The surface of 50S ribosomal protein L7ae that this nanobody covered was mostly helical, formed by a stretch near the start of the chain, another near its end, and neighbouring loops. Leucine and phenylalanine side chains lay there among lysines, arginines and a few acidic residues.

Target sequence: MSDEKLLRFIGLAMKAGKLMLGDGRAVESIRAGKAKLVLISKDASDNTKKKYRNMCEYRNLKLLDIFSDRNEFGQCIGRDFAVVAAVEDDGFAKRIVELAERVDE

Starting nanobody (VHH) sequence: QVQLAETGGGLVQPGGARTLSCAASESVESMLQMGWYRQAPGKPRELVAEIDIFGSTFYGDSLKGRFTISRDNAANTVNLQMNNLAPEDTALYYCNALGLRGGTLEEYWGQGTQVTVSS

Structure prediction before any mutation:
Amino acid sequence: MSDEKLLRFIGLAMKAGKLMLGDGRAVESIRAGKAKLVLISKDASDNTKKKYRNMCEYRNLKLLDIFSDRNEFGQCIGRDFAVVAAVEDDGFAKRIVELAERVDE
Amino acid sequence: QVQLAETGGGLVQPGGARTLSCAASESVESMLQMGWYRQAPGKPRELVAEIDIFGSTFYGDSLKGRFTISRDNAANTVNLQMNNLAPEDTALYYCNALGLRGGTLEEYWGQGTQVTVSS
Repeated sequence: MSDEKLLRFIGLAMKAGKLMLGDGRAVESIRAGKAKLVLISKDASDNTKKKYRNMCEYRNLKLLDIFSDRNEFGQCIGRDFAVVAAVEDDGFAKRIVELAERVDE
Repeated sequence: QVQLAETGGGLVQPGGARTLSCAASESVESMLQMGWYRQAPGKPRELVAEIDIFGSTFYGDSLKGRFTISRDNAANTVNLQMNNLAPEDTALYYCNALGLRGGTLEEYWGQGTQVTVSS
């Protein structure tokens, strides 16, 4: 289950200009070497998950399932929905991973 | 470098109230987020409350609505109002802040102020 603190912190990354939202911008961020972490909603299609898993593996980049559906993901960043986003800051990336690990515990 | 200083700790009786204040060496309006954490002996540090740059607040699960975080821009402080205190609230309370320095996220911590709730 998603943690409200995790989703709220992803919202801070968006407010800080460190979250590149959507398939087009996430791909651009990954290819440009700017992405530090890729976030994907739990209800992303198998094809979408496979696409980003492959892209992230080639670049030694972490892909994180945030355990939220696209509506919850979108709401935390001020959108109707979100399926994928790239985090472009090491500090945000590290803390998002730490928060996600605590949700699993 | 941002420096954070907590005040307002001390001994309080059960059912009592206390306000903790955190003074920042830079404007509290410039922080993406500020907040309070606490650590009781033998327990992990836990979130108490946080307030972001837009005034949105978030509270830890165990507080039962007894605590309120606020910013006082005139005093350049972030305050934690604690009501109906109980022995389980005994802990070292830390001020925390997140800011961007040179476009990179940085986290700052105070040294902590002790709150002890004892009959």

Every structure and every effect on binding described here was computed, not measured. Residues are numbered sequentially along each chain, not by an antibody scheme.

The starting binder, which served as the first working design, used all three complementarity-determining regions (CDRs). Leu32 in CDR1 rested on target Phe92. In CDR2, Glu50 and Asp52 formed salt bridges with target Arg8, and Glu50 also reached target Lys5. CDR3 placed Leu98 against target Phe9, Leu105 against target Gly91 and Phe92, and Glu107 in a salt bridge with target Arg95.

In terms of binding the target, Gly103→His/Leu105→Asn was predicted to leave the binder on par with the working design. In CDR3, Gly103 had made a backbone hydrogen bond to target Lys18, whereas His103 lay against target Asp90 and bonded backbone to backbone with Gly91. Asn105 kept the leucine's contact with target Gly91 but not with Phe92. The pose shifted, adding contacts with target Phe9, Lys15 and Ala16 and breaking the bridge from binder Glu50 to target Lys5. Gains and losses may have cancelled, and neither substitution was kept.

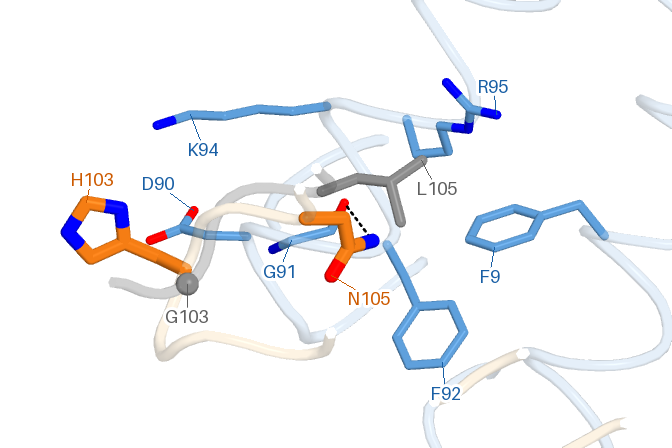
Gly103→His/Leu105→Asn near target Asp90, Gly91 and Phe92, with the old binder laid onto the new pose, old side chains in gray, new ones in orange and target residues in blue. Dashes in these pictures mark polar contacts in a single prediction; some don't hold up in repeat predictions, and the text doesn't count them.

The variant Phe54→Gln/Thr57→Arg/Leu105→Lys was classified by the prediction as strongly affinity-reducing. Binder Phe54 had leaned on target Lys15, Thr57 had grazed target Arg8, and Leu105 had covered target Gly91 and Phe92. The variant could not be placed reliably, so its contacts were unknown. Adding positive charge against a basic surface while removing hydrophobic side chains was a plausible cause, though no single substitution could be blamed.

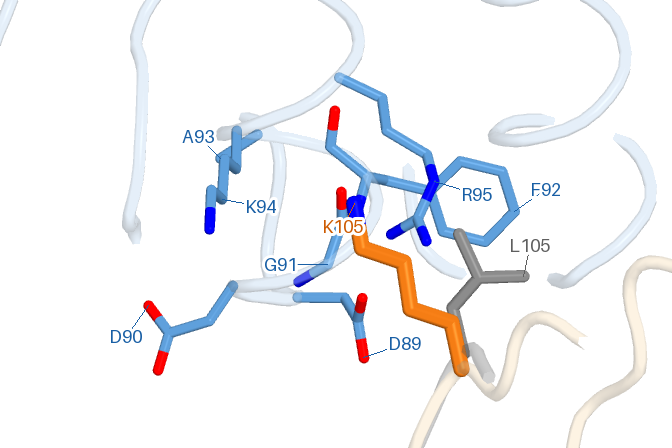
Leu105→Lys near target Asp89, Gly91, Phe92 and Arg95, with the variant laid onto the earlier design's pose.

The Val28→Ile variant was modelled as about as good a binder as the working design. Neither side chain at this CDR1 position made a lasting contact with the target, which probably explained why an extra carbon mattered so little. Val28 stayed.

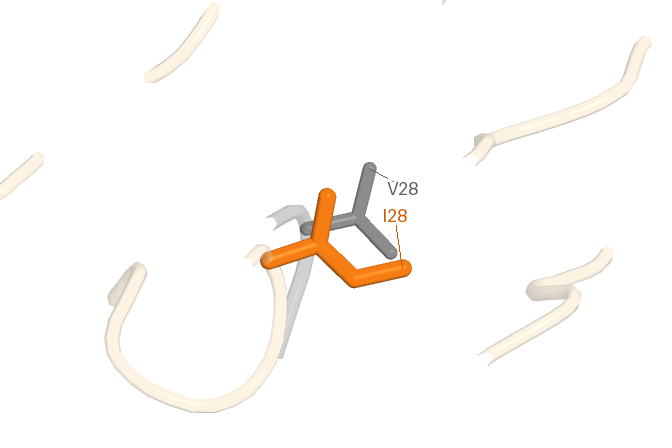
Val28→Ile in the binder, with no target residue near enough to be drawn.

Asp52→Met left predicted affinity for the target much as it was. The CDR2 aspartate's salt bridge with target Arg8 gave way to methionine packing against target Arg8, Phe9 and Leu12. Nonpolar contact from a long, flexible side chain seemed to make up for the lost charge pair without exceeding it, and Asp52 was retained.

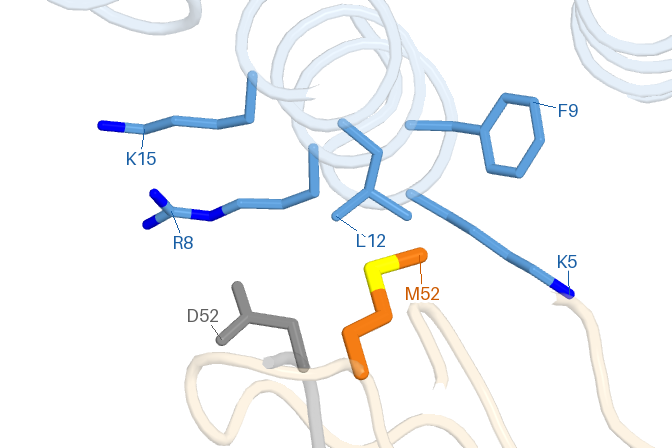
Asp52→Met beside target Arg8, Phe9 and Leu12.

The binder was changed by Leu32→Lys/Asp52→His/Thr104→Asn, and what followed for computed binding was severe impairment. Previously Leu32 had sat on target Phe92, Asp52 had paired with target Arg8, and Thr104 had just reached target Asp89. No dependable pose emerged for the variant. A lysine facing an aromatic ring, together with the loss of an acid, could have been costly, but the effects were not separable.

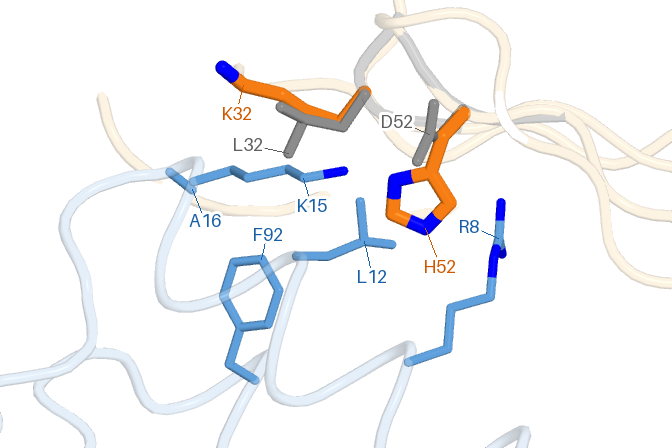
Leu32→Lys/Asp52→His near target Arg8, Leu12 and Phe92, with the variant laid onto the earlier design's pose.

Introducing Ser56→Asn into the binder raised its predicted affinity for the target. The CDR2 serine had made a backbone hydrogen bond to target Arg8. The asparagine packed against that arginine instead, while neighbouring binder Thr57 picked up a backbone hydrogen bond to it. The loop thus appeared to gain packing while still hydrogen-bonding to the same residue. Asn56 entered the working design.

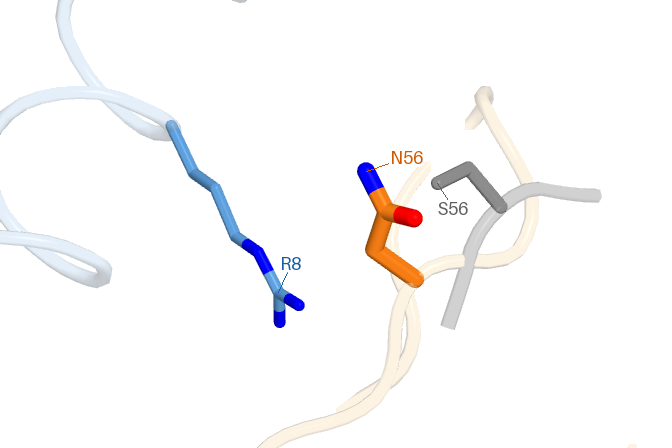
Ser56→Asn next to target Arg8.

For binding the target, Gln33→Leu/Asp52→Leu was predicted to make the binder far inferior to the working design. Gln33 in CDR1 had brushed target Phe9 and Leu12, and Leu33 brushed only Phe9. Asp52, which in the current model rested on target Leu12, became a leucine touching both Arg8 and Leu12. Binder Phe54 gained contact with target Gly11, but Thr57 lost its hydrogen bond to target Arg8. That loss may have contributed, although the contacts hardly accounted for so large a drop.

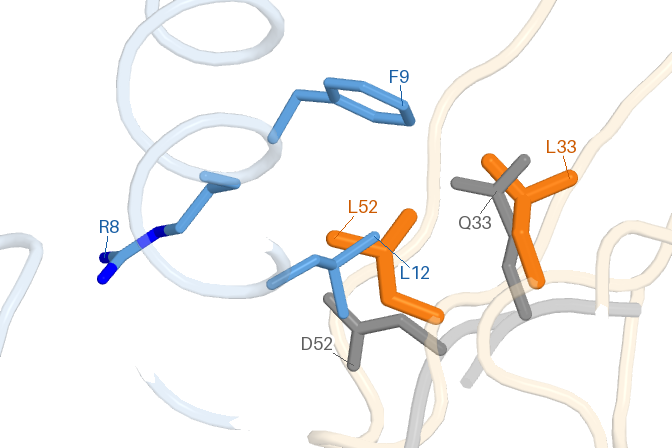
Gln33→Leu/Asp52→Leu with target Arg8, Phe9 and Leu12.

For Glu107→Phe, the computed classification was strongly affinity-reducing. The CDR3 glutamate had formed a salt bridge with target Arg95, and with phenylalanine there the binder's placement became uncertain. As this was a lone substitution, it suggested that the charge pair was an important anchor, that a bulky ring fitted badly there, or both.

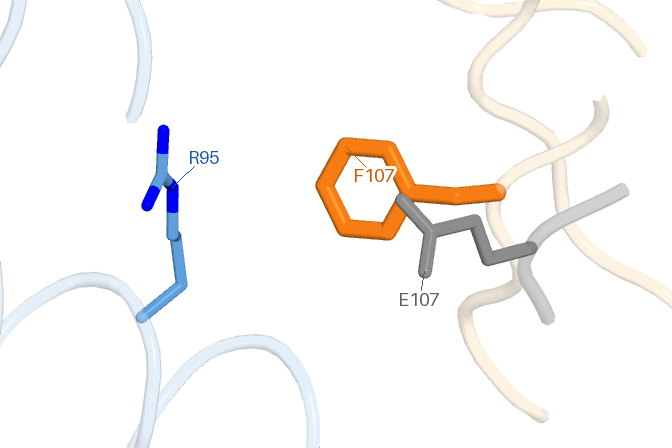
Glu107→Phe with target Arg95.

The Ile53→Val variant was expected to bind the target about as well as the working design. Both side chains lay against target Lys15, so the smaller branched residue seemed sufficient at this CDR2 position. The substitution was not carried forward.

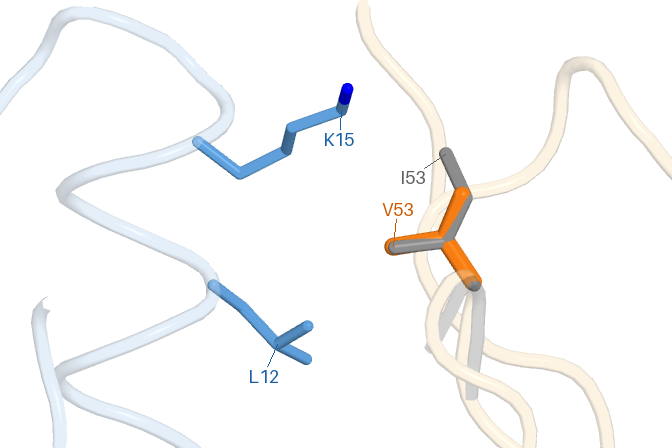
Ile53→Val near target Leu12 and Lys15.

Gly103→His, now made alone, weakened predicted affinity for the target. The backbone hydrogen bond to target Lys18 survived, so the contacts did not explain the decline. Glycine can adopt backbone shapes that are awkward for other residues, which may have mattered in this pose. When histidine had been tolerated earlier, it had come with Asn105 and a shifted pose.

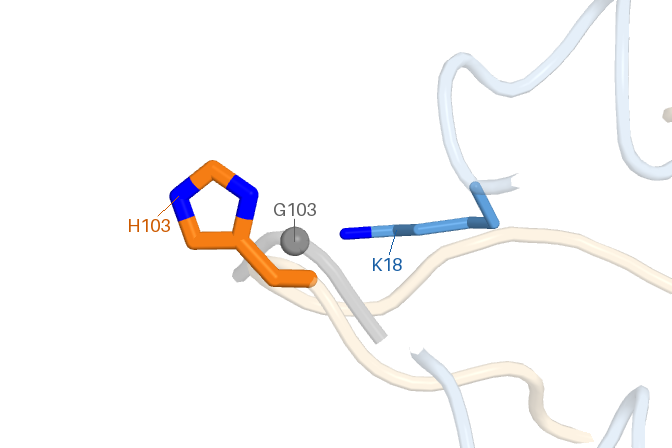
Gly103→His beside target Lys18.

The binder was altered by Leu105→Trp, and a large impairment of modelled binding followed. Leu105 had packed against target Gly91 and Phe92 and made a backbone hydrogen bond to Asp89, of which tryptophan kept only the Gly91 contact. The pose moved, bringing binder Leu32 onto target Phe9 and Leu12 and switching Glu50 from target Lys5 to Arg8. Binder Ile53 and Asn56 came away from target Lys15 and Arg8, respectively. Since the smaller asparagine had also lost Phe92 in a tolerated variant, bulk seemed the likelier problem.

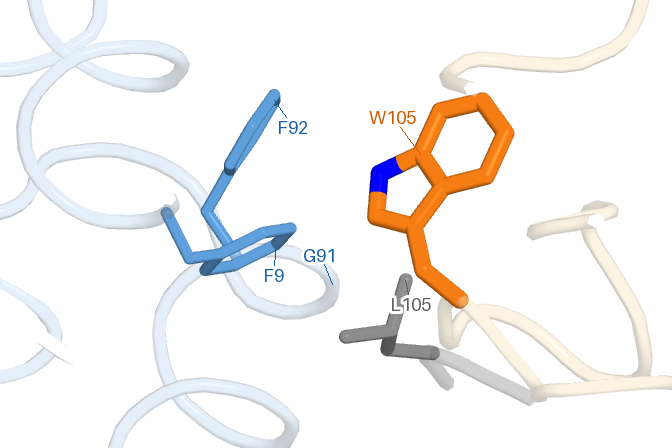
Leu105→Trp near target Phe9, Gly91 and Phe92, with the old binder laid onto the new pose.

Introducing Phe54→Val lowered the binder's predicted affinity. The CDR2 phenylalanine had spanned target Leu12 and Lys15, about a helical turn apart, while valine reached only Lys15. A short side chain apparently could not cover both the leucine and the nonpolar stem of the lysine, and Phe54 remained.

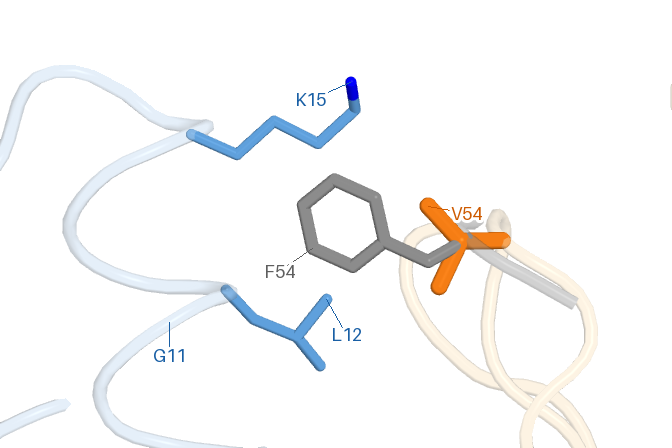
Phe54→Val with target Gly11, Leu12 and Lys15.

In terms of predicted binding, Phe58→Asp made the binder superior to the working design. The CDR2 ring had lain against target Lys5, and the aspartate formed a salt bridge with the same residue. This lysine seemed better served by an opposite charge than by nonpolar cover. Asp58 joined Asn56 in the working design.

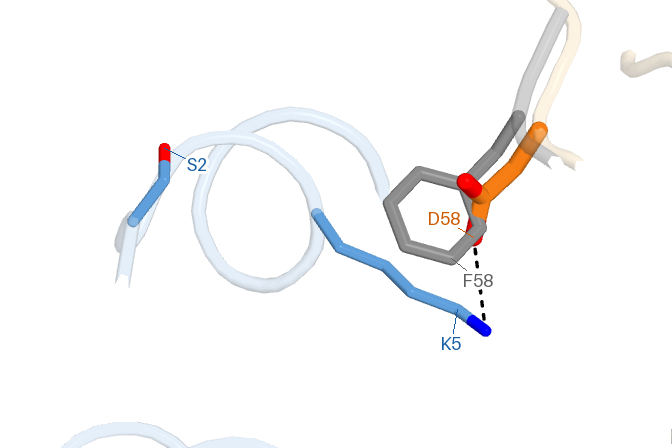
Phe58→Asp near target Ser2 and Lys5.

The Phe54→Tyr variant was computed to be affinity-neutral. Tyrosine covered target Leu12 and Lys15 just as phenylalanine had, and its hydroxyl made no new bond. Taken with the valine result, this pointed to the ring as the useful feature. The working design was unchanged.

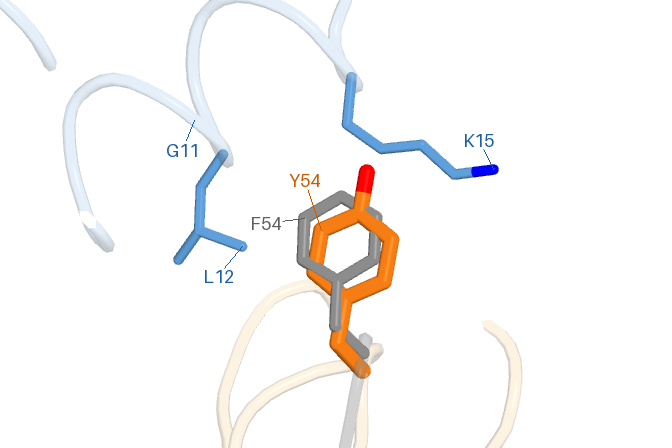
Phe54→Tyr with target Gly11, Leu12 and Lys15.

Against this target, the Gln33→Glu variant was predicted to be a far worse binder than the working design. Gln33 had only skimmed target Leu12, whereas Glu33 formed a salt bridge with target Lys5. That favourable-looking contact did not explain the result. One possibility was that, in these surroundings, the bridge failed to repay the cost of drawing a carboxylate out of water. The variant was set aside.

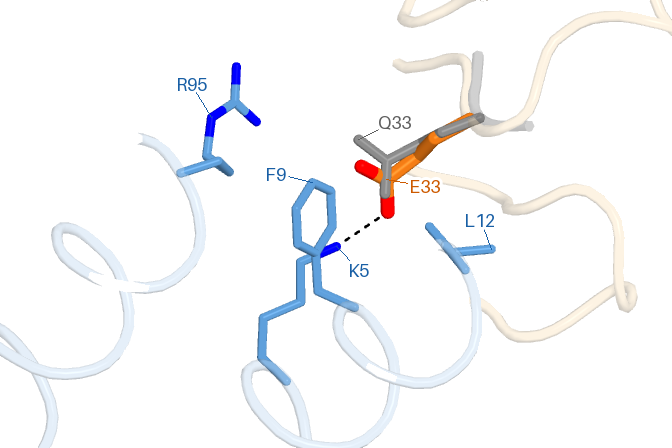
Gln33→Glu among target Lys5, Phe9, Leu12 and Arg95.

Ile53→Val/Thr104→Trp left expected affinity essentially as it stood. Binder position 53 gave up its packing on target Lys15 for a faint contact with Leu12. In CDR3, where threonine had scarcely reached target Asp89, tryptophan lay against both Lys18 and Asp89. The added packing either offset a loss or was worth little, and neither substitution was adopted.

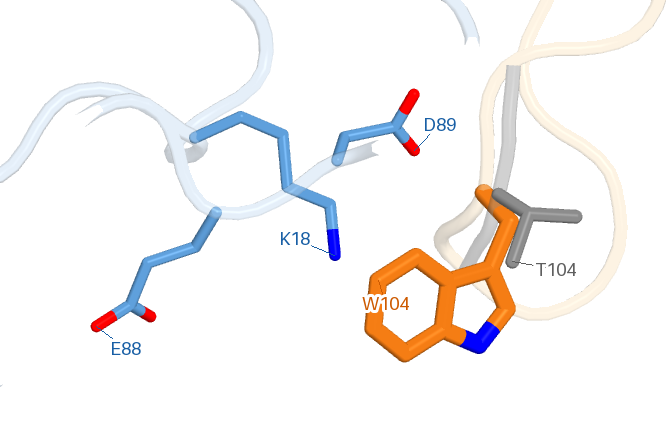
Thr104→Trp near target Lys18, Glu88 and Asp89.

The binder was changed by Glu29→Ser/Gln33→Glu/Leu98→His, and what followed for predicted binding was enhancement. Position 29 in CDR1 had no stable target contact before or after. Glu33, replacing a glutamine that had skimmed target Leu12, now bridged both Lys5 and Arg95 of the target and rested on Phe9. In CDR3, Leu98 had touched target Phe9 and Arg95, and His98 kept only Arg95. Elsewhere, binder Glu50 gained salt bridges with target Arg95 and Arg102, and framework Tyr37 gained a hydrogen bond to Arg102. Binder Leu32, Asp52 and Ile53 lost their packing on target Ala16, Leu12 and Lys15, respectively.

Because Glu33 alone had fared so badly, the gain depended on at least one of its companions. His98 may have given the glutamate room and a more polar neighbour, but a role for Ser29 was not excluded. All three substitutions entered the working design.

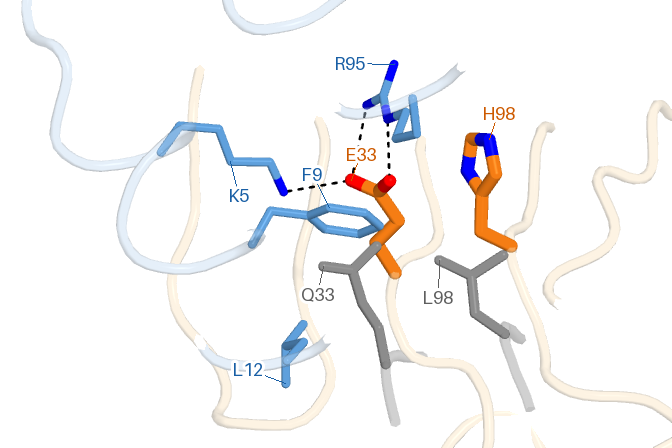
Gln33→Glu/Leu98→His among target Lys5, Phe9, Leu12 and Arg95.

Introducing Phe54→Tyr/Thr104→His raised the binder's computed affinity. Tyr54 kept the ring's contact with target Leu12 and now hydrogen-bonded to Lys15, against which phenylalanine had only packed. His104 turned the threonine's marginal contact with target Asp89 into a hydrogen bond. The earlier neutral result for tyrosine hinted at a contribution from His104, but tyrosine had lacked its hydrogen bond in that background, so the credit could not be assigned. Both were kept.

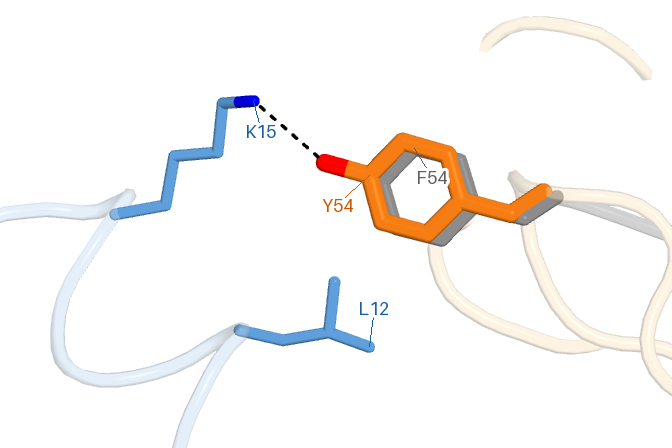
Phe54→Tyr beside target Leu12 and Lys15.

This variant was the best design overall. It carried Glu29→Ser/Gln33→Glu/Phe54→Tyr/Ser56→Asn/Phe58→Asp/Leu98→His/Thr104→His, had a confidently modelled interface, and was predicted to bind far better than the starting nanobody.

Final sequence: QVQLAETGGGLVQPGGARTLSCAASESVSSMLEMGWYRQAPGKPRELVAEIDIYGNTDYGDSLKGRFTISRDNAANTVNLQMNNLAPEDTALYYCNAHGLRGGHLEEYWGQGTQVTVSS

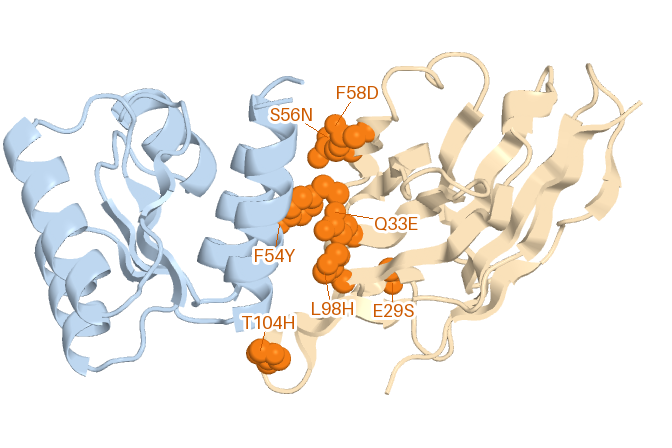
The whole final complex, with the target in pale blue, the binder in pale orange and the side chains that differ from the start as orange spheres.

The predictions favoured a binder that met this target's lysines and arginines with well-placed acids. In the final model, binder Glu33 and Glu50 shared target Lys5 and Arg95, and Glu50 and Tyr37 engaged target Arg102. Binder Asp52 and Asp58 paired with target Arg8, with Asp58 still lying against Lys5 and Asn56 against Arg8. Binder Glu107 now bridged to target Lys94, despite the like charge of target Glu98 nearby. The acids were not equivalent: methionine could stand in for Asp52, while Glu33 was favoured only in the company of Ser29 and His98.

For the nonpolar patch, the favoured design placed binder Leu32, Leu100 and Leu105 on target Phe92, with Leu105 also on Phe9, and an aromatic ring at position 54 across target Leu12 and Lys15. At the target's loops it used Gly103 for a backbone hydrogen bond to target Lys18 and His104 for a hydrogen bond to target Asp89. The predictions disfavoured tryptophan at binder position 105, valine at 54, phenylalanine at 107, leucines at 33 and 52 together, and either His103 or Glu33 on its own. They also went against both combinations that put a lysine in place of a leucine facing target Phe92.